# Mutational analysis of a minibinder against a bacterial HTH arsR-type domain-containing protein

The starting design is a 90-residue helical minibinder that rests its third and fourth helices against a mostly helical site on a bacterial HTH arsR-type domain-containing protein.

Target sequence: MEDLDDVAAAIADPVRREILEVLRDRPLAARRIAERFPISRPAVSRHLRVLRECGLVHDTLTGRERLYRLDRAPFGELRAWLDRFAEPEPARQAETDDWGRRFDALETEVHRTRRDRHRGGTVPHRQEDTA

Starting design: PSDEENLELMKKYILEMREMAEKQSGPDAEYALAQTAKLLKELAELKANPEKKQEIGERMRKRAIVHLSDFYPEVADKFVEAADQLLANN

Here is the predicted structure of the unmutated complex.
């Protein structure tokens, strides 16, 4: 079981990356998330399940509404790994590392990764209505 | 359904996903083939170690959701359903 592999697989899909962007600002119910995308509600639920299983999203029942919230903790291993590729600098790799320093370095890398056309190549069938 | 019945369903759906991946080409197909191969190894490990049913079954379930559901959502959902039944039996 690999947190890095799970997180990488989860964010390889452009819809899931946009869901994370939307949840960065505030928690939202699934119907609010679905309003932002031209996909079915079952497809949104499947995306949220993938994000939940790798820990990037958690849900809480608030009143009669289930709210989904971003949890940044699983990004930790990915951020550390990306830091090693940002510059060919052995000193950063040799420091086994405190999260805070690597977090600051990763903000730029996450932005660049978001613009990567590394989309849906891992999703042969993204039918919103198949759920 | 019994544990044996659920394991046979899980095997069936792994093989279906493998067959679908074998009809495709490219890095997505190679990735899906690697993931189904890992599921077959995990299934064999589970059958050889029934006392680890919860641990191995959860690992297989997560693999299907995180690594295969984007490729074959309908078959992966059926696999996950069988895995859920397996894990619910005492």
């Amino acid at each position: 079981m690999e947190d890095l592999d799970d997180v990488a697989a989860a964010i390889a899909d452009p819809v899931r990356r946009e869901i994370l962007e939307v949840l960065r600002d505030r928690p939202l119910a699934a119907r609010r998330i679905a309003e932002r995308f031209p996909i079915s509600r079952p497809a949104v639920s499947r995306h949220l399940r993938v994000l939940r299983e790798c820990g990037l999203v958690h849900d809480t029942l608030t009143g009669r509404e289930r709210l989904y919230r971003l949890d940044r903790a699983p990004f930790g291993e990915l951020r550390a790994w990306l830091d090693r590729f940002a510059e060919p600098e052995p000193a950063r790799q040799a420091e086994t590392d405190d999260w805070g320093r690597r977090f600051d370095a990763l903000e730029t890398e996450v932005h660049r990764t978001r613009r990567d056309r590394h989309r849906g190549g891992t999703v042969p069938h993204r039918q919103e209505d198949t759920a | 359904p019994s544990d044996e019945e659920n394991l046979e369903l899980m095997k069936k759906y792994i093989l279906e996903m493998r067959e679908m991946a074998e009809k495709q080409s490219g890095p997505d197909a190679e990735y899906a083939l690697a993931q189904t191969a890992k599921l077959l190894k995990e299934l064999a490990e589970l059958k050889a170690n029934p006392e680890k049913k919860q641990e191995i079954g959860e690992r297989m379930r997560k693999r299907a959701i995180v690594h295969l559901s984007d490729f074959y959502p309908e078959v992966a959902d059926k696999f996950v359903e069988a895995a859920d039944q397996l894990l619910a039996n005492n």

On binder helix 3, I65 lies against target R49, V50 and E53, and R61 forms a salt bridge with target E53. Binder K62, V66 and H67 gather around target D6, while binder D70 pairs with target R16 near the like-charged target D13. On helix 4, P73 rests on target R46 and D77 pairs with target R49.

All structures and binding outcomes described here come from computation, not experiment. Each trial mutates the reference, meaning the best design so far, and is compared with it. Residues belong to the binder unless labelled as the target's.

1. For the A37→S variant, we expect much stronger binding than for the starting design. Position 37, on helix 2, makes no lasting contact with the target as either alanine or serine. The binder settles differently, however, and V66 gains a contact with target C54. The benefit of the added hydroxyl is presumably indirect, perhaps arising through this extra nonpolar packing. The variant becomes the reference.

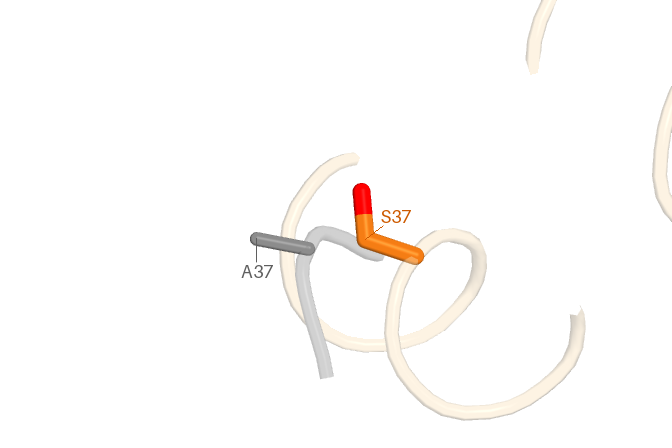
A37→S, with no target residue near enough to draw; close-ups show the old side chain in gray, the new one in orange and target residues in blue. These views use one predicted model apiece and draw its polar contacts as dashes; only those that persist from model to model count as bonds in the text.

2. I65→K + P73→F, within the binding region, is predicted to disfavor binding strongly. In the reference, I65 covers target R49, V50 and E53 and P73 meets target R46; the variant cannot be placed reliably. Burying a lysine beside target V50 and R49 may be costly, but its effect cannot be separated from that of the bulky phenylalanine.

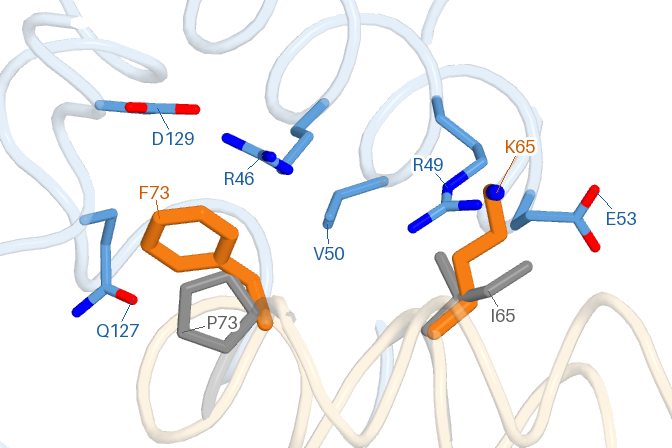
I65→K + P73→F laid onto the reference pose, with target R46, R49, V50 and E53.

3. If Y31→W is introduced, the predicted result is a large impairment of binding. Y31, on helix 2, only grazes target A9, whereas tryptophan lies against target P124 and Q127 near the C terminus. The binder moves and V66 loses target C54. The larger ring appears to gain its new contacts at the expense of the fit at the main site.

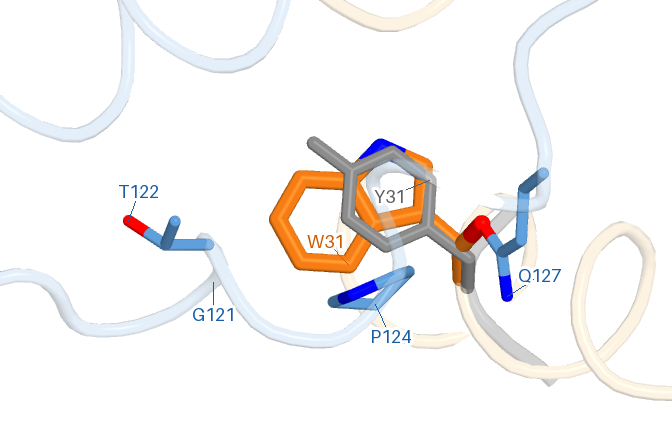
Y31→W with target G121, T122, P124 and Q127, the old binder overlaid on the new pose.

4. H67→L greatly weakens the modelled interaction with the target. H67, on helix 3, leans on target D5 and hydrogen-bonds to target D6; with leucine, no dependable binding arrangement emerges. A leucine side chain cannot donate a hydrogen bond, which probably makes it a poor neighbor for these carboxylates.

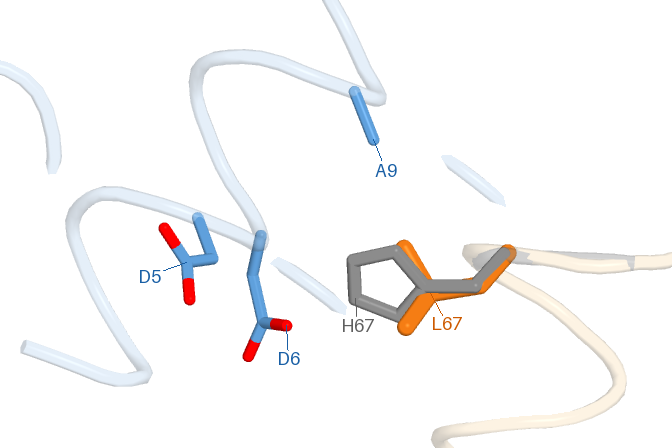
H67→L laid onto the reference pose, with target D5, D6 and A9.

5. Grafting K62→H + D70→L onto the reference loosens its predicted grip considerably. These helix 3 positions originally form salt bridges, K62 with target D6 and D70 with target R16, and the variant has no well-defined placement. A mostly neutral histidine and a nonpolar leucine would give up both charge pairs, although the share of each in the loss is unknown.

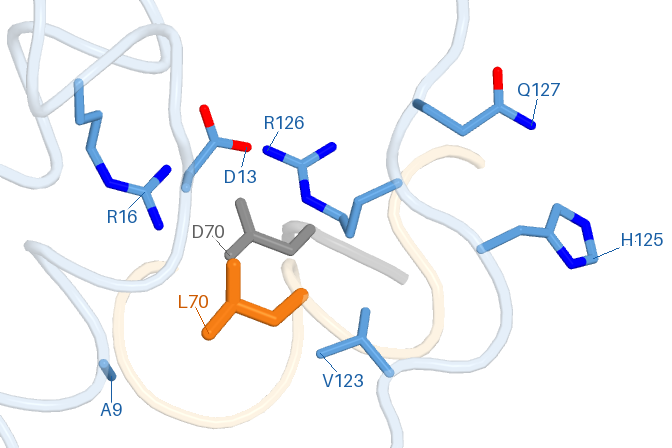
D70→L with nearby target residues, including A9, D13 and R16.

6. For D28→N + E58→K, binding is expected to be stronger than the reference's. Neither position 28 on helix 2 nor position 58 on helix 3 touches the target consistently, before or after, so contacts do not explain the gain. Both mutations make the binder more positive, which might suit the acidic parts of the site. The pair is carried forward with A37→S as the new reference.

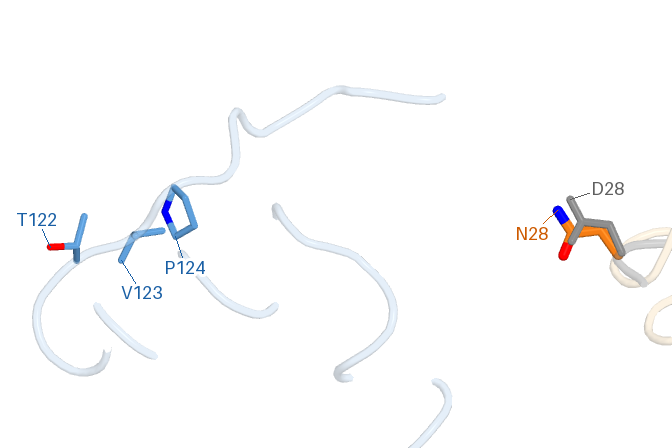
D28→N with target T122, V123 and P124.

7. I65→Y, in the middle of the binding region, strongly disfavors binding in the model. Tyrosine keeps isoleucine's contacts with target R49 and E53 but loses target V50. As the binder repositions, D77 parts from target R49, and R61 comes close to that same positive residue. The aromatic ring seems too large for a spot that the compact isoleucine fits.

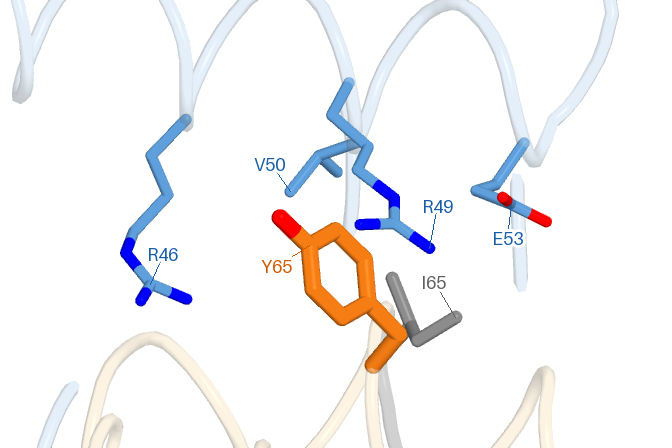
I65→Y with target R46, R49, V50 and E53, the old binder overlaid on the new pose.

8. With R61→Q, the computed verdict is impaired binding. The salt bridge from helix 3 to target E53 disappears, and glutamine only brushes target R49. In the altered pose R63 pairs with target E2, but D77 loses target R49. The new charge pair apparently does not make up for those given up.

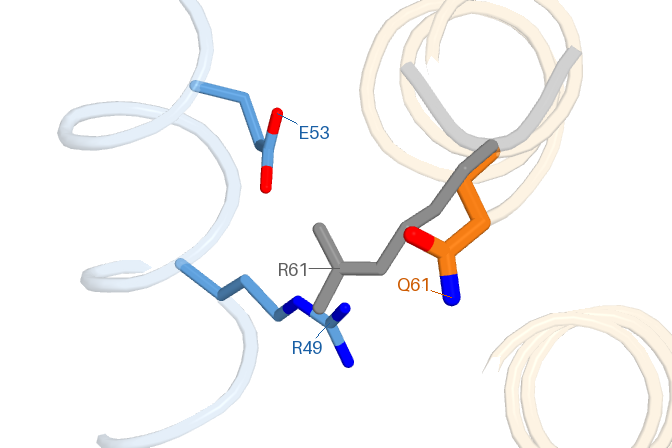
R61→Q with target R49 and E53.

9. V80→I leaves the predicted interaction essentially as it is. Valine and isoleucine alike sit at the edge of contact with target R49, so the extra carbon at this helix 4 position probably has little to engage. The reference keeps valine.

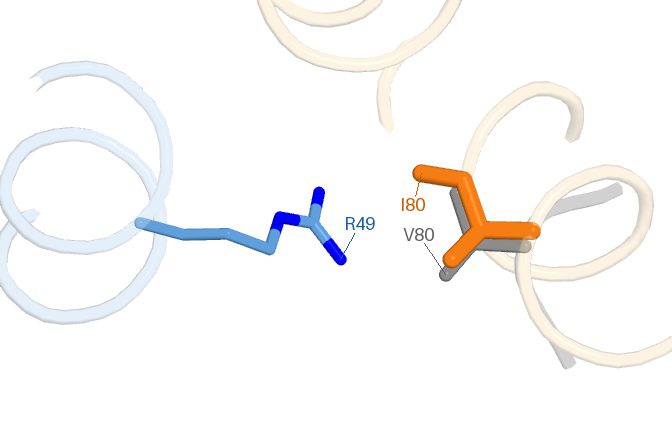
V80→I with target R49.

10. Adding E74→Q + V80→M to the reference is expected to loosen its hold on the target. On helix 4, E74 marginally contacts target R46 and V80 marginally contacts target R49. Neither replacement maintains a contact, and the binder shifts. Removing a negative charge near the target's arginines may matter, as may the longer, more flexible methionine; the trial does not distinguish them.

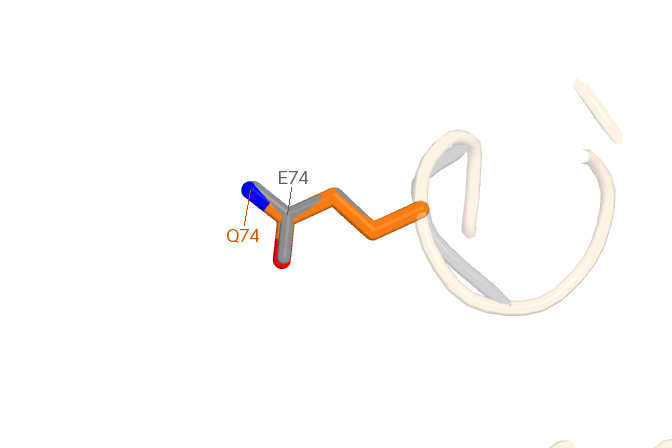
E74→Q, the old binder overlaid on the new pose, with no target residue near enough to draw.

11. For the P73→L variant, we expect binding on par with the reference's. Leucine takes over proline's contact with target R46, although the binder moves, separating V66 from target C54 and breaking a salt bridge that D77 makes with target R46 in the reference. Another nonpolar side chain thus appears adequate against the arginine's aliphatic stem. The mutation is not retained.

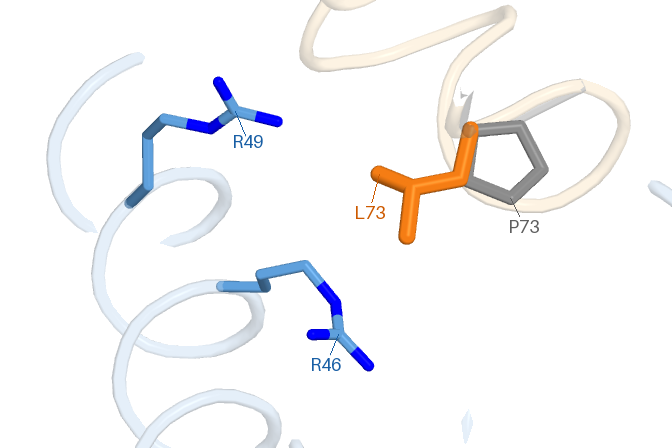
P73→L with target R46 and R49, the old binder overlaid on the new pose.

12. R59→E, on helix 3, is computed to disfavor binding. The pose changes, but neither side chain holds a contact with the target, so no direct interaction accounts for the loss. The charge reversal makes the binder more negative, the opposite of trial 6, which is consistent with a longer-range electrostatic effect without establishing one.

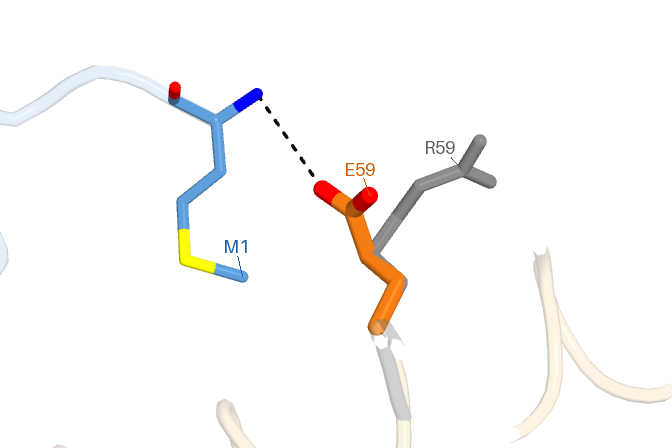
R59→E with target M1, the old binder overlaid on the new pose.

13. If I65→R + D77→W is introduced, the prediction is severe impairment. The mutations remove the isoleucine seated on target R49, V50 and E53 and the aspartate that bridges target R46 and R49. The variant's position on the target is too uncertain to assign new contacts. Adding a positive charge and removing a negative one beside these arginines could both hurt, as could the added bulk.

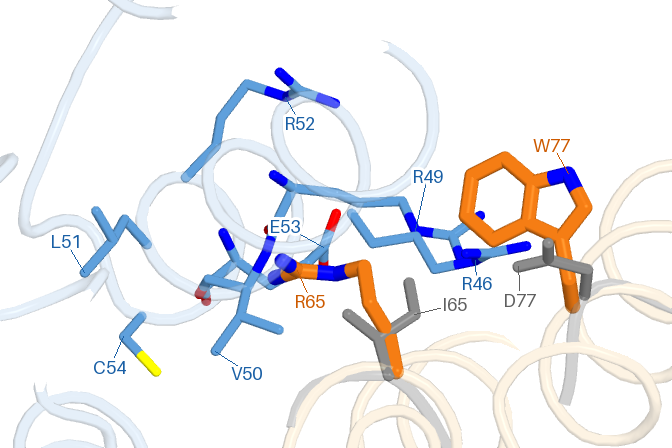
I65→R + D77→W laid onto the reference pose, with target residues including R46, R49, V50, E53 and C54.

14. K62→H + D77→E markedly weakens the predicted interaction. Histidine contacts and hydrogen-bonds to target D6 and E53, but lysine's salt bridge to target D6 is gone. Glutamate keeps the charge of D77 yet loses its bridges to target R46 and R49, scarcely reaching the latter. The binder shifts, bringing V66 onto target E53 and R61 near the like-charged target R49. The new contacts seem a poor exchange for the salt bridges, though neither mutation is tested alone.

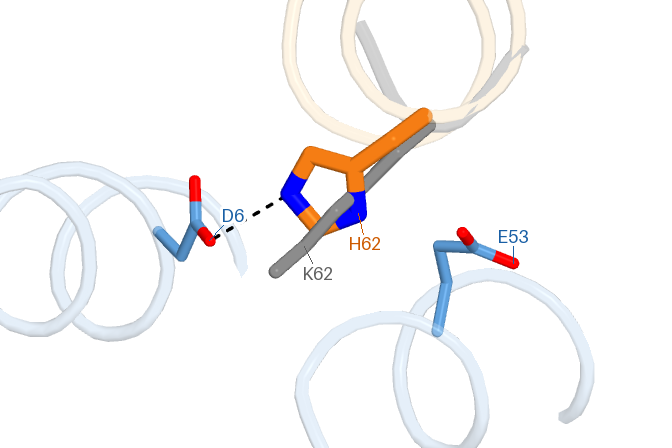
K62→H with target D6 and E53.

15. Grafting H67→R + D77→R onto the reference greatly loosens its modelled grip. R67 stays against target D5 and replaces histidine's hydrogen bond with salt bridges to target E2 and D6. R77 loses the aspartate's hold on target R46 and R49, and the displaced binder brings R61 close to target R49. Repulsion at this basic patch is a plausible cause, but the separate effect of R67 is unknown.

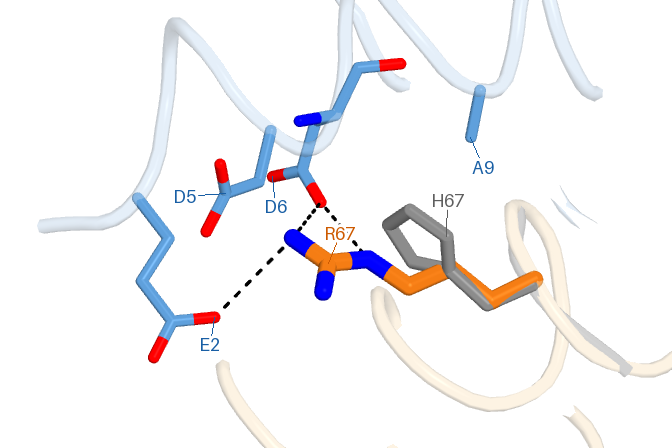
H67→R with target E2, D5, D6 and A9, the old binder overlaid on the new pose.

16. For Y31→L, expected binding is about the same as the reference's. The pose adjusts, and tyrosine's faint contact with target A9 disappears. Taken with trial 3, this suggests that position 31 needs no aromatic ring and accepts a smaller side chain more readily than a larger one. The reference keeps tyrosine.

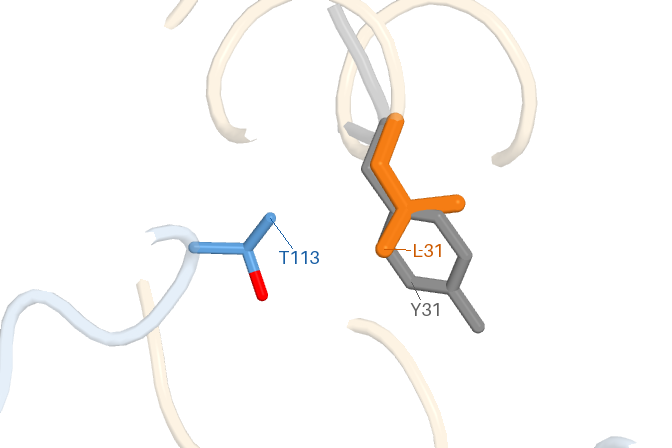
Y31→L with target T113, the old binder overlaid on the new pose.

17. V66→H + P73→L, within the binding region, is predicted to disfavor binding heavily. In the reference, V66 nestles against target D6 and C54 and P73 against target R46; the variant yields no trustworthy pose. Because P73→L alone is roughly neutral, the larger, more polar histidine at position 66 is the likelier cause, by itself or in combination with the leucine.

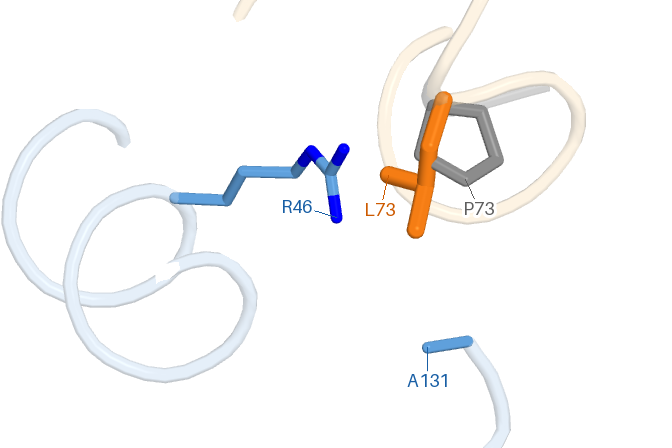
P73→L with target R46 and A131, the variant laid onto the reference pose.

18. With S69→N, the computed verdict is much poorer binding. Serine, on helix 3, lightly touches target V50, whereas asparagine skims target R46 and R49. The binder moves and P73 comes away from target R46. Although serine contributes little direct contact, its small size may be what lets the neighboring residues seat.

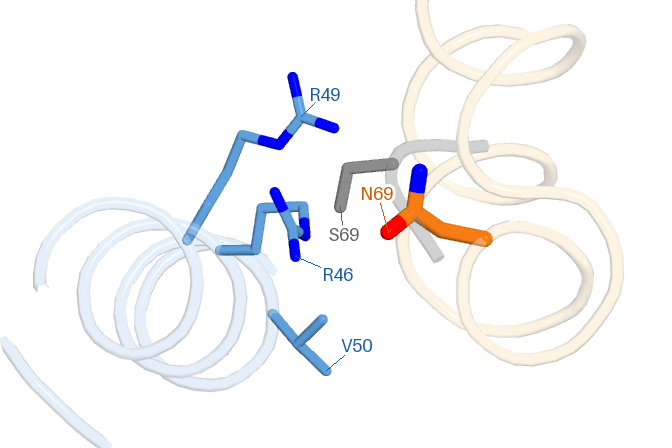
S69→N with target R46, R49 and V50.

19. P73→S weakens the modelled interaction with the target. Serine does not maintain proline's contact with target R46, and the pose changes. Since leucine preserves both that contact and the predicted binding, the loss more likely reflects missing nonpolar surface than a need for the proline ring. The reference is unchanged.

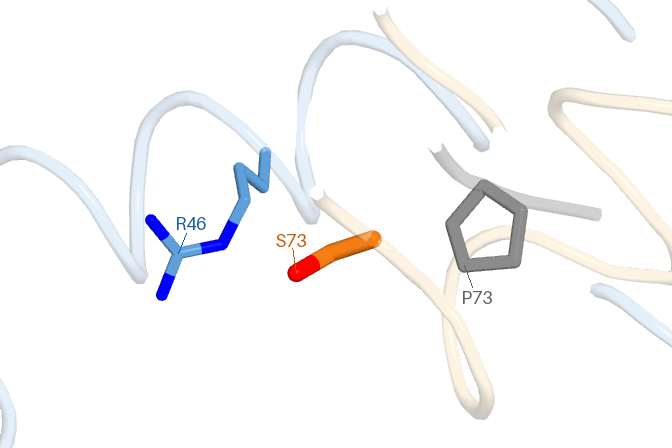
P73→S with target R46.

The best design overall is the reference established in trial 6, which carries D28→N + A37→S + E58→K. It is predicted to bind far better than the starting design, and its interface is modelled with confidence.

Final design: PSDEENLELMKKYILEMREMAEKQSGPNAEYALAQTSKLLKELAELKANPEKKQEIGKRMRKRAIVHLSDFYPEVADKFVEAADQLLANN

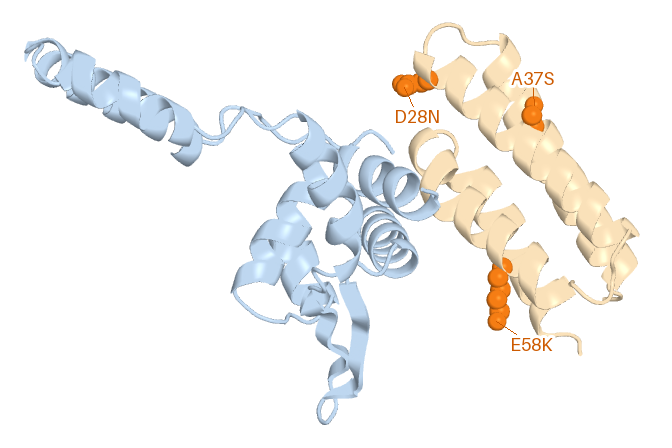
The final complex, with the target in pale blue, the binder in pale orange and the side chains of D28→N + A37→S + E58→K as orange spheres.

The predictions favor a binder with a compact nonpolar center flanked by matched charges. The center consists of branched aliphatic side chains, I65 against target R49, V50 and E53, and V66 against target D6 and C54. The target's acidic residues are served by cations and a hydrogen-bonding partner: R61 for target E53, and K62 and H67 for target D6. Its arginines are met by aspartates, D70 for target R16 and D77 for target R46 and R49, with proline or leucine at position 73 lying against target R46. The evidence for positions 62, 66, 70 and 77 comes only from paired mutations and is less certain.

The predictions argue against added bulk at positions 31, 65 and 69, leucine at 67, serine at 73, and mutations that remove the charged partners or bring positive charge toward target R49. They favor preserving the contact residues and adjusting positions outside the interface, with serine at 37 and, tentatively, a more positive charge away from the target's arginines.